User: A lysine sits on a helix of the target, GD16088, amid exposed hydrophobic side chains. How does this antibody Fv meet that surface?

Target: MAGQKEEILGCDFEVRGKLPKEAFELFAVVQANTLGLRGFITQVSEEKFKGRLEGEGKVIDAFKKFILAASEFVQAIKEFIIKNLKVIKEYTYKTFEIKVERK

Starting design: VH: QVQLVQSGAEVKKPGASVKVSCKASGYTSDEYLMHWVRQAPGQGLEWMGRILYAIGRPKYAPRLQDRVTMTRDTSTSTVYMELSSLRSEDTAVYYCAREDLIPTPDGKVGYYWGQGTTVTVSS VL: DVVMTQSPLSLPVTLGQPASISCKSSQSEYKSILSFFLNWFQQRPGQSPRRLIYKASIRSSGVPDRFSGSGSGTDFTLKISRVEAEDVGVYYCMQNLRIPNTFGQGTRLEIK

Folding the sequences together gives this model.
Amino acid sequence: MAGQKEEILGCDFEVRGKLPKEAFELFAVVQANTLGLRGFITQVSEEKFKGRLEGEGKVIDAFKKFILAASEFVQAIKEFIIKNLKVIKEYTYKTFEIKVERK
Amino acid sequence: QVQLVQSGAEVKKPGASVKVSCKASGYTSDEYLMHWVRQAPGQGLEWMGRILYAIGRPKYAPRLQDRVTMTRDTSTSTVYMELSSLRSEDTAVYYCAREDLIPTPDGKVGYYWGQGTTVTVSS
Amino acid sequence: DVVMTQSPLSLPVTLGQPASISCKSSQSEYKSILSFFLNWFQQRPGQSPRRLIYKASIRSSGVPDRFSGSGSGTDFTLKISRVEAEDVGVYYCMQNLRIPNTFGQGTRLEIK
């Protein structure tokens, strides 16, 4: 048999902390794309970002570890929370992007 | 300390393939990118690609993507770069370079280079 | 591809004097965070490269404090406050923000 099946996981995430919006969102985009993750990030309040991650479980964990360890932001980040982690049938995003909320 | 040891020098004919290994030793996690960078005689550095070690996912320079394959073997802590359809312009020193993603407790992010592998392509 | 342009390409320096190397990026889109992905490497004659500076200004472990990096946007500088004989070699800037990652052409530092 060639290789093992790879599961696609999907989850929601939150980052809490007062972070510079543009720099943090762009940083997250670059890191997620480096890891091959798909989804989005958006700021929902002055101290909260939310989004979605789709990819392999080890890579989702690596993203969380990377963001929490990033020296540029580490002192401002209070929490990185992953919610509703589950297997999904297929990707629903083509890349990882910054989502602009309608006002 | 992380050390990277590469396989020995290779002499190849045009059209052949070469597979260079890079073995990591020392205390380490698996959250890193392994880059491959080559340097033709008297020339600068050219990035060839990288592999995300934890899951073995590579990304290649577009110029080389049709000819390069990067793989890893977690049981031996080794990364491989294979370049096929060799040409004389592929004559170079090939380096592996490890970029850690997680800083050590001192807050510094590690970056380590192998000793280089000379590949000579001649008829 | 993001082009990294170094100047000068050849840099003769008297021992004990300062040296400065410029690196400019063609990256326009993500330039507000390019500094987070800007690296400087040193390659001494006959040796593998080693990283001196990352994130534009942070010295790697074991790098003497006479080396410093600065810059933002698309313009970056490596400085050596007082050149020593062991500093002879080629210096490369490198961006790892975009695929392909790219190096500058290199700046050859020599003692005159």
């Amino acid at each position: 048999m060639a290789g093992q099946k790879e599961e696609i996981l999907g989850c929601d995430f939150e980052v809490r902390g007062k972070l510079p919006k543009e720099a943090f969102e762009l940083f997250a985009v670059v890191q997620a794309n480096t890891l091959g993750l798909r989804g989005f990030i958006t700021q929902v309040s002055e101290e909260k970002f939310k989004g979605r991650l789709e990819g392999e479980g080890k890579v989702i964990d690596a993203f969380k570890k990377f963001i929490l360890a990033a020296s540029e932001f580490v002192q401002a980040i209070k929490e990185f929370i992953i919610k509703n982690l589950k297997v999904i049938k297929e990707y629903t995003y083509k890349t990882f992007e910054i989502k602009v909320e309608r006002k | 300390q992380v050390q990277l040891v590469q396989s020995g020098a290779e002499v190849k004919k045009p059209g052949a393939s070469v597979k260079v290994s890079c073995k990591a030793s020392g205390y380490t996690s698996d959250e890193y990118l392994m880059h491959w960078v080559r340097q033709a005689p008297g020339q600068g550095l050219e990035w060839m690609g990288r592999i995300l070690y934890a899951i073995g996912r590579p990304k290649y320079a577009p110029r080389l993507q049709d000819r390069v394959t990067m793989t890893r073997d977690t049981s031996t802590s080794t990364v491989y770069m294979e370049l096929s359809s060799l040409r004389s312009e592929d004559t170079a020193v090939y380096y592996c370079a490890r970029e850690d993603l997680i800083p050590t407790p001192d807050g510094k992010v590690g970056y380590y280079w192998g000793q280089g592998t000379t590949v000579t392509v001649s008829s | 591809d993001v082009v990294m342009t170094q100047s000068p390409l050849s840099l003769p320096v008297t021992l004990g004097q300062p040296a400065s190397i410029s690196c400019k990026s063609s990256q326009s889109e993500y330039k507000s965070i390019l500094s987070f992905f800007l690296n400087w490497f040193q390659q001494r004659p006959g040796q593998s490269p080693r990283r001196l500076i990352y994130k534009a200004s942070i010295r790697s472990s074991g790098v003497p404090d006479r080396f410093s990096g600065s810059g933002s946007g698309t313009d970056f500088t490596l400085k050596i406050s007082r050149v020593e004989a062991e500093d002879v070699g080629v210096y490369y800037c490198m961006q790892n923000l975009r695929i392909p990652n790219t190096f500058g052409q290199g700046t050859r530092l020599e003692i005159k």

Expert: That lysine, K65, forms a salt bridge with heavy-chain E31, numbering each chain sequentially. The heavy chain also covers target L35, V59 and F66, while the light chain lies against target L26, F27, V30 and E72. All structures and binding effects here are computed, not measured.

User: With the start as our reference, explain what heavy-chain L101I and P103T do.

Expert: They impair predicted binding. In CDR-H3, L101 rests on target F66 and P103 on target A69. The variant cannot be placed reliably, so contacts offer no explanation.

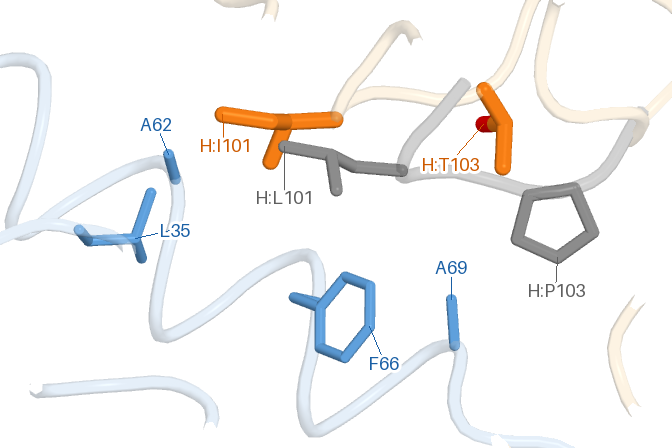
Heavy-chain L101I and P103T near target F66 and A69, with old side chains gray, new ones orange and target residues blue. These views use one predicted model apiece and draw its polar contacts as dashes; the text counts only contacts that most of the models share.

User: Do heavy-chain L52W and L101F leave binding intact?

Expert: No, predicted binding falls sharply. The leucines, in CDR-H2 and CDR-H3, touch target L35 and F66 respectively. Larger rings may crowd the interface, but there is no dependable pose to confirm that.

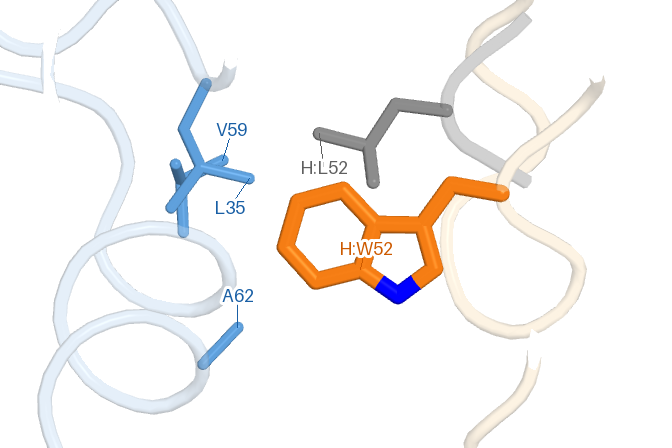
Heavy-chain L52W near target L35, V59 and A62.

User: Does heavy-chain I102F hold the target more firmly than the reference does?

Expert: Yes, far more firmly in the prediction. This CDR-H3 isoleucine reaches only target K65, whereas phenylalanine spans A62, K65 and F66. Broader nonpolar coverage of the helix probably outweighs the lost contact between heavy-chain P103 and target A69. This becomes the reference.

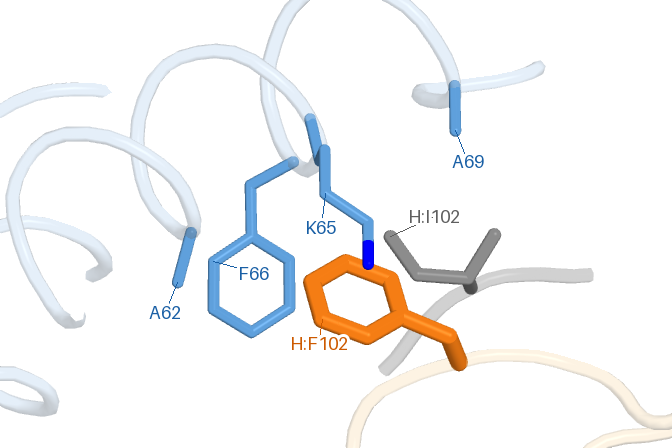
Heavy-chain I102F near target A62, K65 and F66.

User: Explain what heavy-chain I55R with light-chain F36Y does.

Expert: The pair greatly weakens modelled binding. In CDR-H2, arginine gains a salt bridge to target E56 but gives up isoleucine's contact with V59. In CDR-L1, tyrosine keeps target F27 but loses E72 and F73. The pose shifts, breaking salt bridges to target K58 and K65. Neither substitution can be blamed alone.

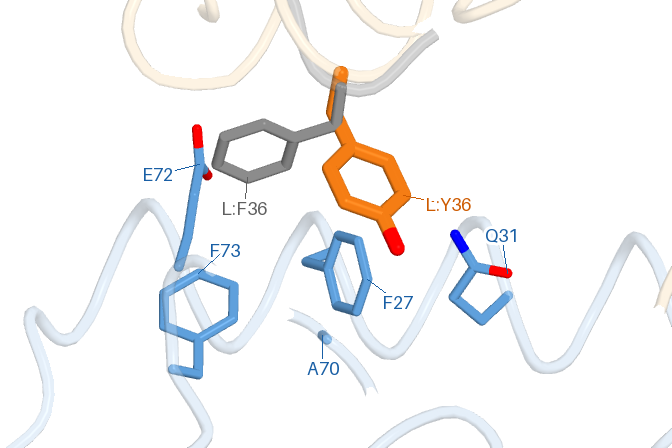
Light-chain F36Y near target F27, E72 and F73.

User: Does binding survive heavy-chain R57N and light-chain F37S?

Expert: It is predicted to suffer badly. R57, in CDR-H2, pairs with target E56 and hydrogen-bonds to the L35 backbone; asparagine instead hydrogen-bonds to E56 and touches V59. F37, in CDR-L1, covers target F27, V30 and Q31, while serine only grazes V30. The binder shifts, and heavy-chain F102 leaves target A62 and K65.

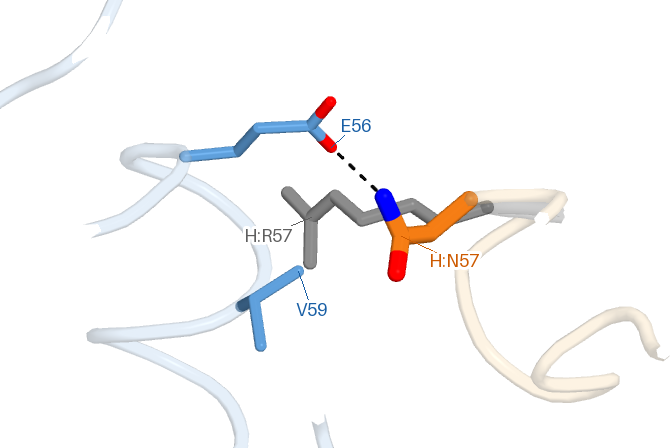
Heavy-chain R57N near target E56 and V59, with the old binder laid onto the new pose.

User: Does light-chain K55V give a firmer hold?

Expert: No, a far weaker one is expected. This CDR-L2 lysine forms a salt bridge with target E72, which valine cannot do. That loss is the likely cause, though the variant's pose is uncertain.

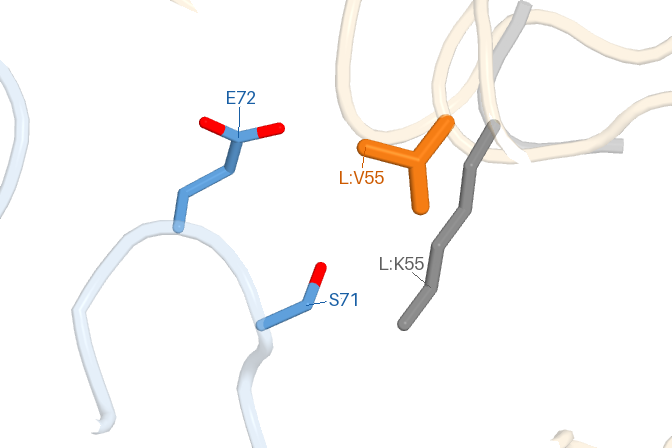
Light-chain K55V near target S71 and E72.

User: What do heavy-chain F102I and light-chain I33V do?

Expert: They strongly impair predicted binding. Isoleucine retreats to target K65 alone, while valine in CDR-L1 keeps the contacts with target A23 and L26. Since this step undoes I102F, the missing ring probably explains much of the drop.

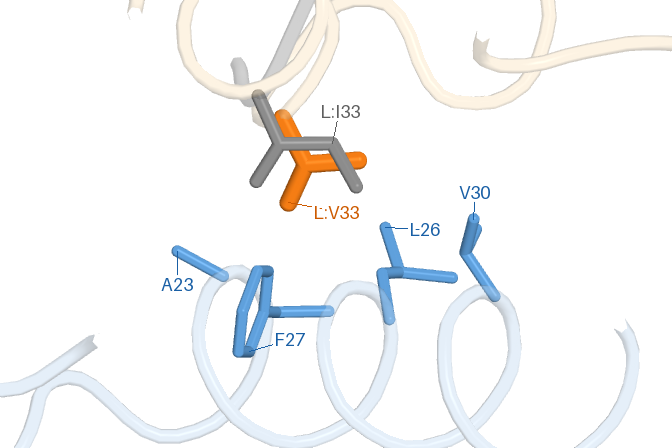
Light-chain I33V near target A23 and L26.

User: Do heavy-chain R50H and light-chain I33Y leave binding intact?

Expert: No, computed binding is much poorer. R50, in CDR-H2, only brushes target N33 and T34, and I33 sits against target A23 and L26. Tyrosine might be too bulky there, but without a trustworthy pose the cause stays open.

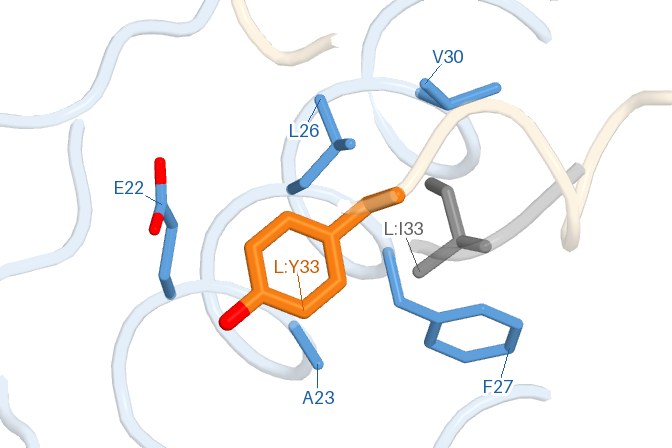
Light-chain I33Y near target E22, A23 and L26.

User: I'm curious whether heavy-chain F102Q binds more firmly.

Expert: No, much less firmly, by prediction. Glutamine keeps target K65 but loses A62 and F66, suggesting that a polar amide is a poor substitute for the ring. Heavy-chain E31 also ends up near the like-charged target D61.

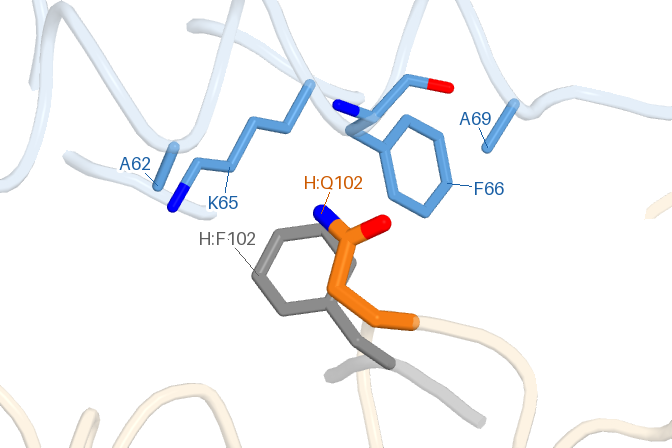
Heavy-chain F102Q near target A62, K65 and F66.

User: Explain the effect of heavy-chain I55V with light-chain K55L.

Expert: Modelled binding drops steeply. Valine retains target V59 but not E56, leucine cannot keep the salt bridge to target E72, and heavy-chain L101 comes off target F66. The resemblance to light-chain K55V points to the lost charge, although this step does not isolate it.

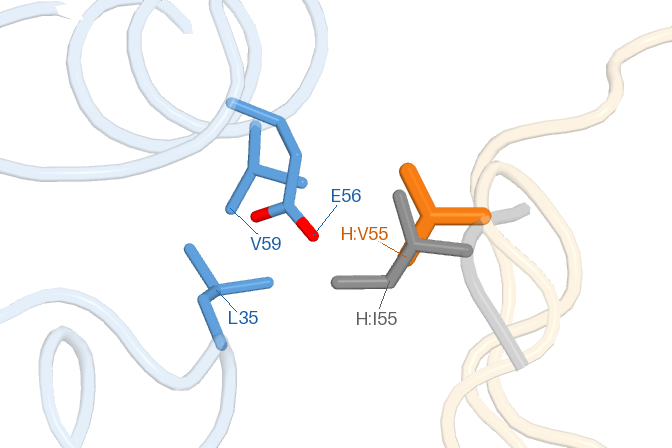
Heavy-chain I55V near target L35, E56 and V59.

User: Does heavy-chain F102E preserve binding?

Expert: No, it severely impairs predicted binding. Glutamate makes a salt bridge with target K65 but abandons A62 and F66. Pairing charges apparently cannot make up for uncovering that nonpolar patch.

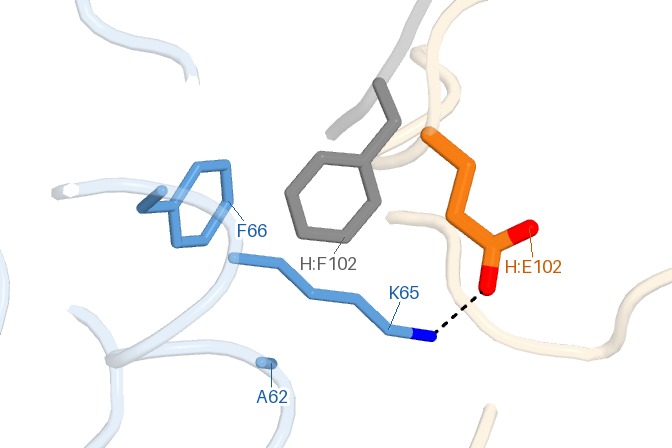
Heavy-chain F102E near target A62, K65 and F66.

User: Do heavy-chain F102L and light-chain I33V tighten the hold?

Expert: No, they are expected to loosen it. Leucine keeps target K65 and F66 but misses A62, while valine again retains target A23 and L26. The penalty is milder than with isoleucine alongside the same valine, which suggests that reaching F66 helps.

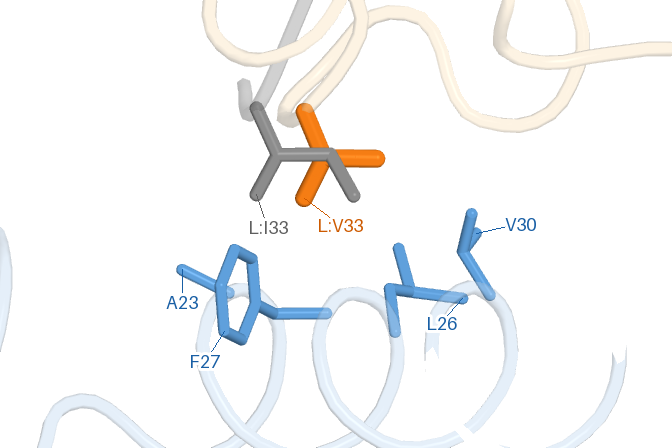
Light-chain I33V near target A23, L26 and F27.

User: What does heavy-chain I55L do?

Expert: It weakens computed binding. Leucine touches target E56 and V59 just as isoleucine does, but heavy-chain R57 loses its salt bridge to target E56 and gains a hydrogen bond to the target's G36 backbone. The different branching may unsettle that neighbor.

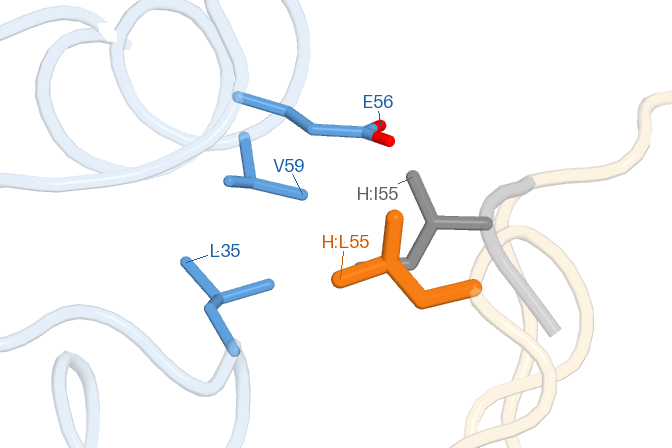
Heavy-chain I55L near target L35, E56 and V59.

User: Do heavy-chain A54L and I55V leave binding intact?

Expert: Yes, and they are predicted to improve it. In CDR-H2, alanine scarcely reaches target K58, whereas leucine lies against K58 and V59. Valine keeps target E56 and V59 and adds K58. Elsewhere, light-chain K55 gains a hydrogen bond to target S71, while heavy-chain D30 and L101 lose their contacts with target K58 and F66. Fuller packing plausibly outweighs those losses, with credit going to the pair. This becomes the reference.

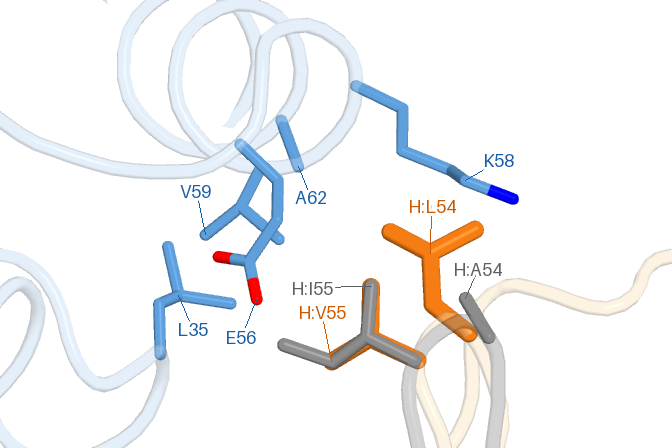
Heavy-chain A54L and I55V near target E56, K58 and V59.

User: Is the target held more firmly with heavy-chain L33Y and V55D?

Expert: No, far less firmly in the model. Tyrosine in CDR-H1 keeps leucine's contact with target T34. Aspartate retains only V59 of valine's target partners and puts a negative charge beside E56, while heavy-chain R57 loses its bond to the target's L35 backbone. Repulsion is a likely contributor, though the substitutions are not separated.

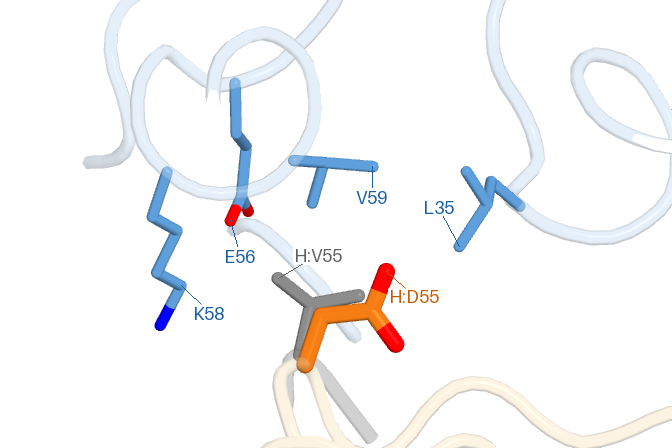
Heavy-chain V55D near target E56, K58 and V59.

User: Which design comes out best overall?

Expert: The one carrying heavy-chain A54L, I55V and I102F. It is predicted to bind far better than the start, with a confidently modelled interface.

Its sequence: VH: QVQLVQSGAEVKKPGASVKVSCKASGYTSDEYLMHWVRQAPGQGLEWMGRILYLVGRPKYAPRLQDRVTMTRDTSTSTVYMELSSLRSEDTAVYYCAREDLFPTPDGKVGYYWGQGTTVTVSS VL: DVVMTQSPLSLPVTLGQPASISCKSSQSEYKSILSFFLNWFQQRPGQSPRRLIYKASIRSSGVPDRFSGSGSGTDFTLKISRVEAEDVGVYYCMQNLRIPNTFGQGTRLEIK

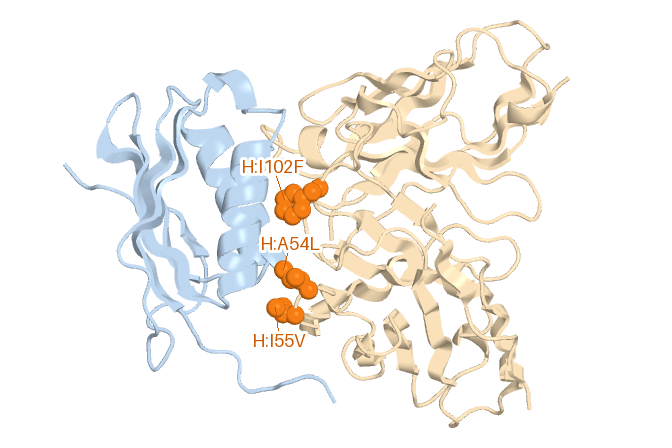
The final complex, with the target pale blue, the binder pale orange and side chains that differ from the start as orange spheres.

User: What does this target want from a binder?

Expert: Most clearly, the predictions favor phenylalanine at heavy-chain 102, covering target A62, K65 and F66, and lysine at light-chain 55, facing target E72. They also favor leucine and valine together at heavy-chain 54 and 55, against target K58 and V59. On less direct evidence, they favor keeping heavy-chain R57 beside target E56, and light-chain F36 and F37 around target F27.

They disfavor smaller or polar side chains at heavy-chain 102, removing the charge at light-chain 55, and leucine at heavy-chain 55. Either charge at heavy-chain 55 also fares poorly, though only paired substitutions test this. Where a new salt bridge comes at the cost of nonpolar packing on this surface, the predictions favor keeping the packing.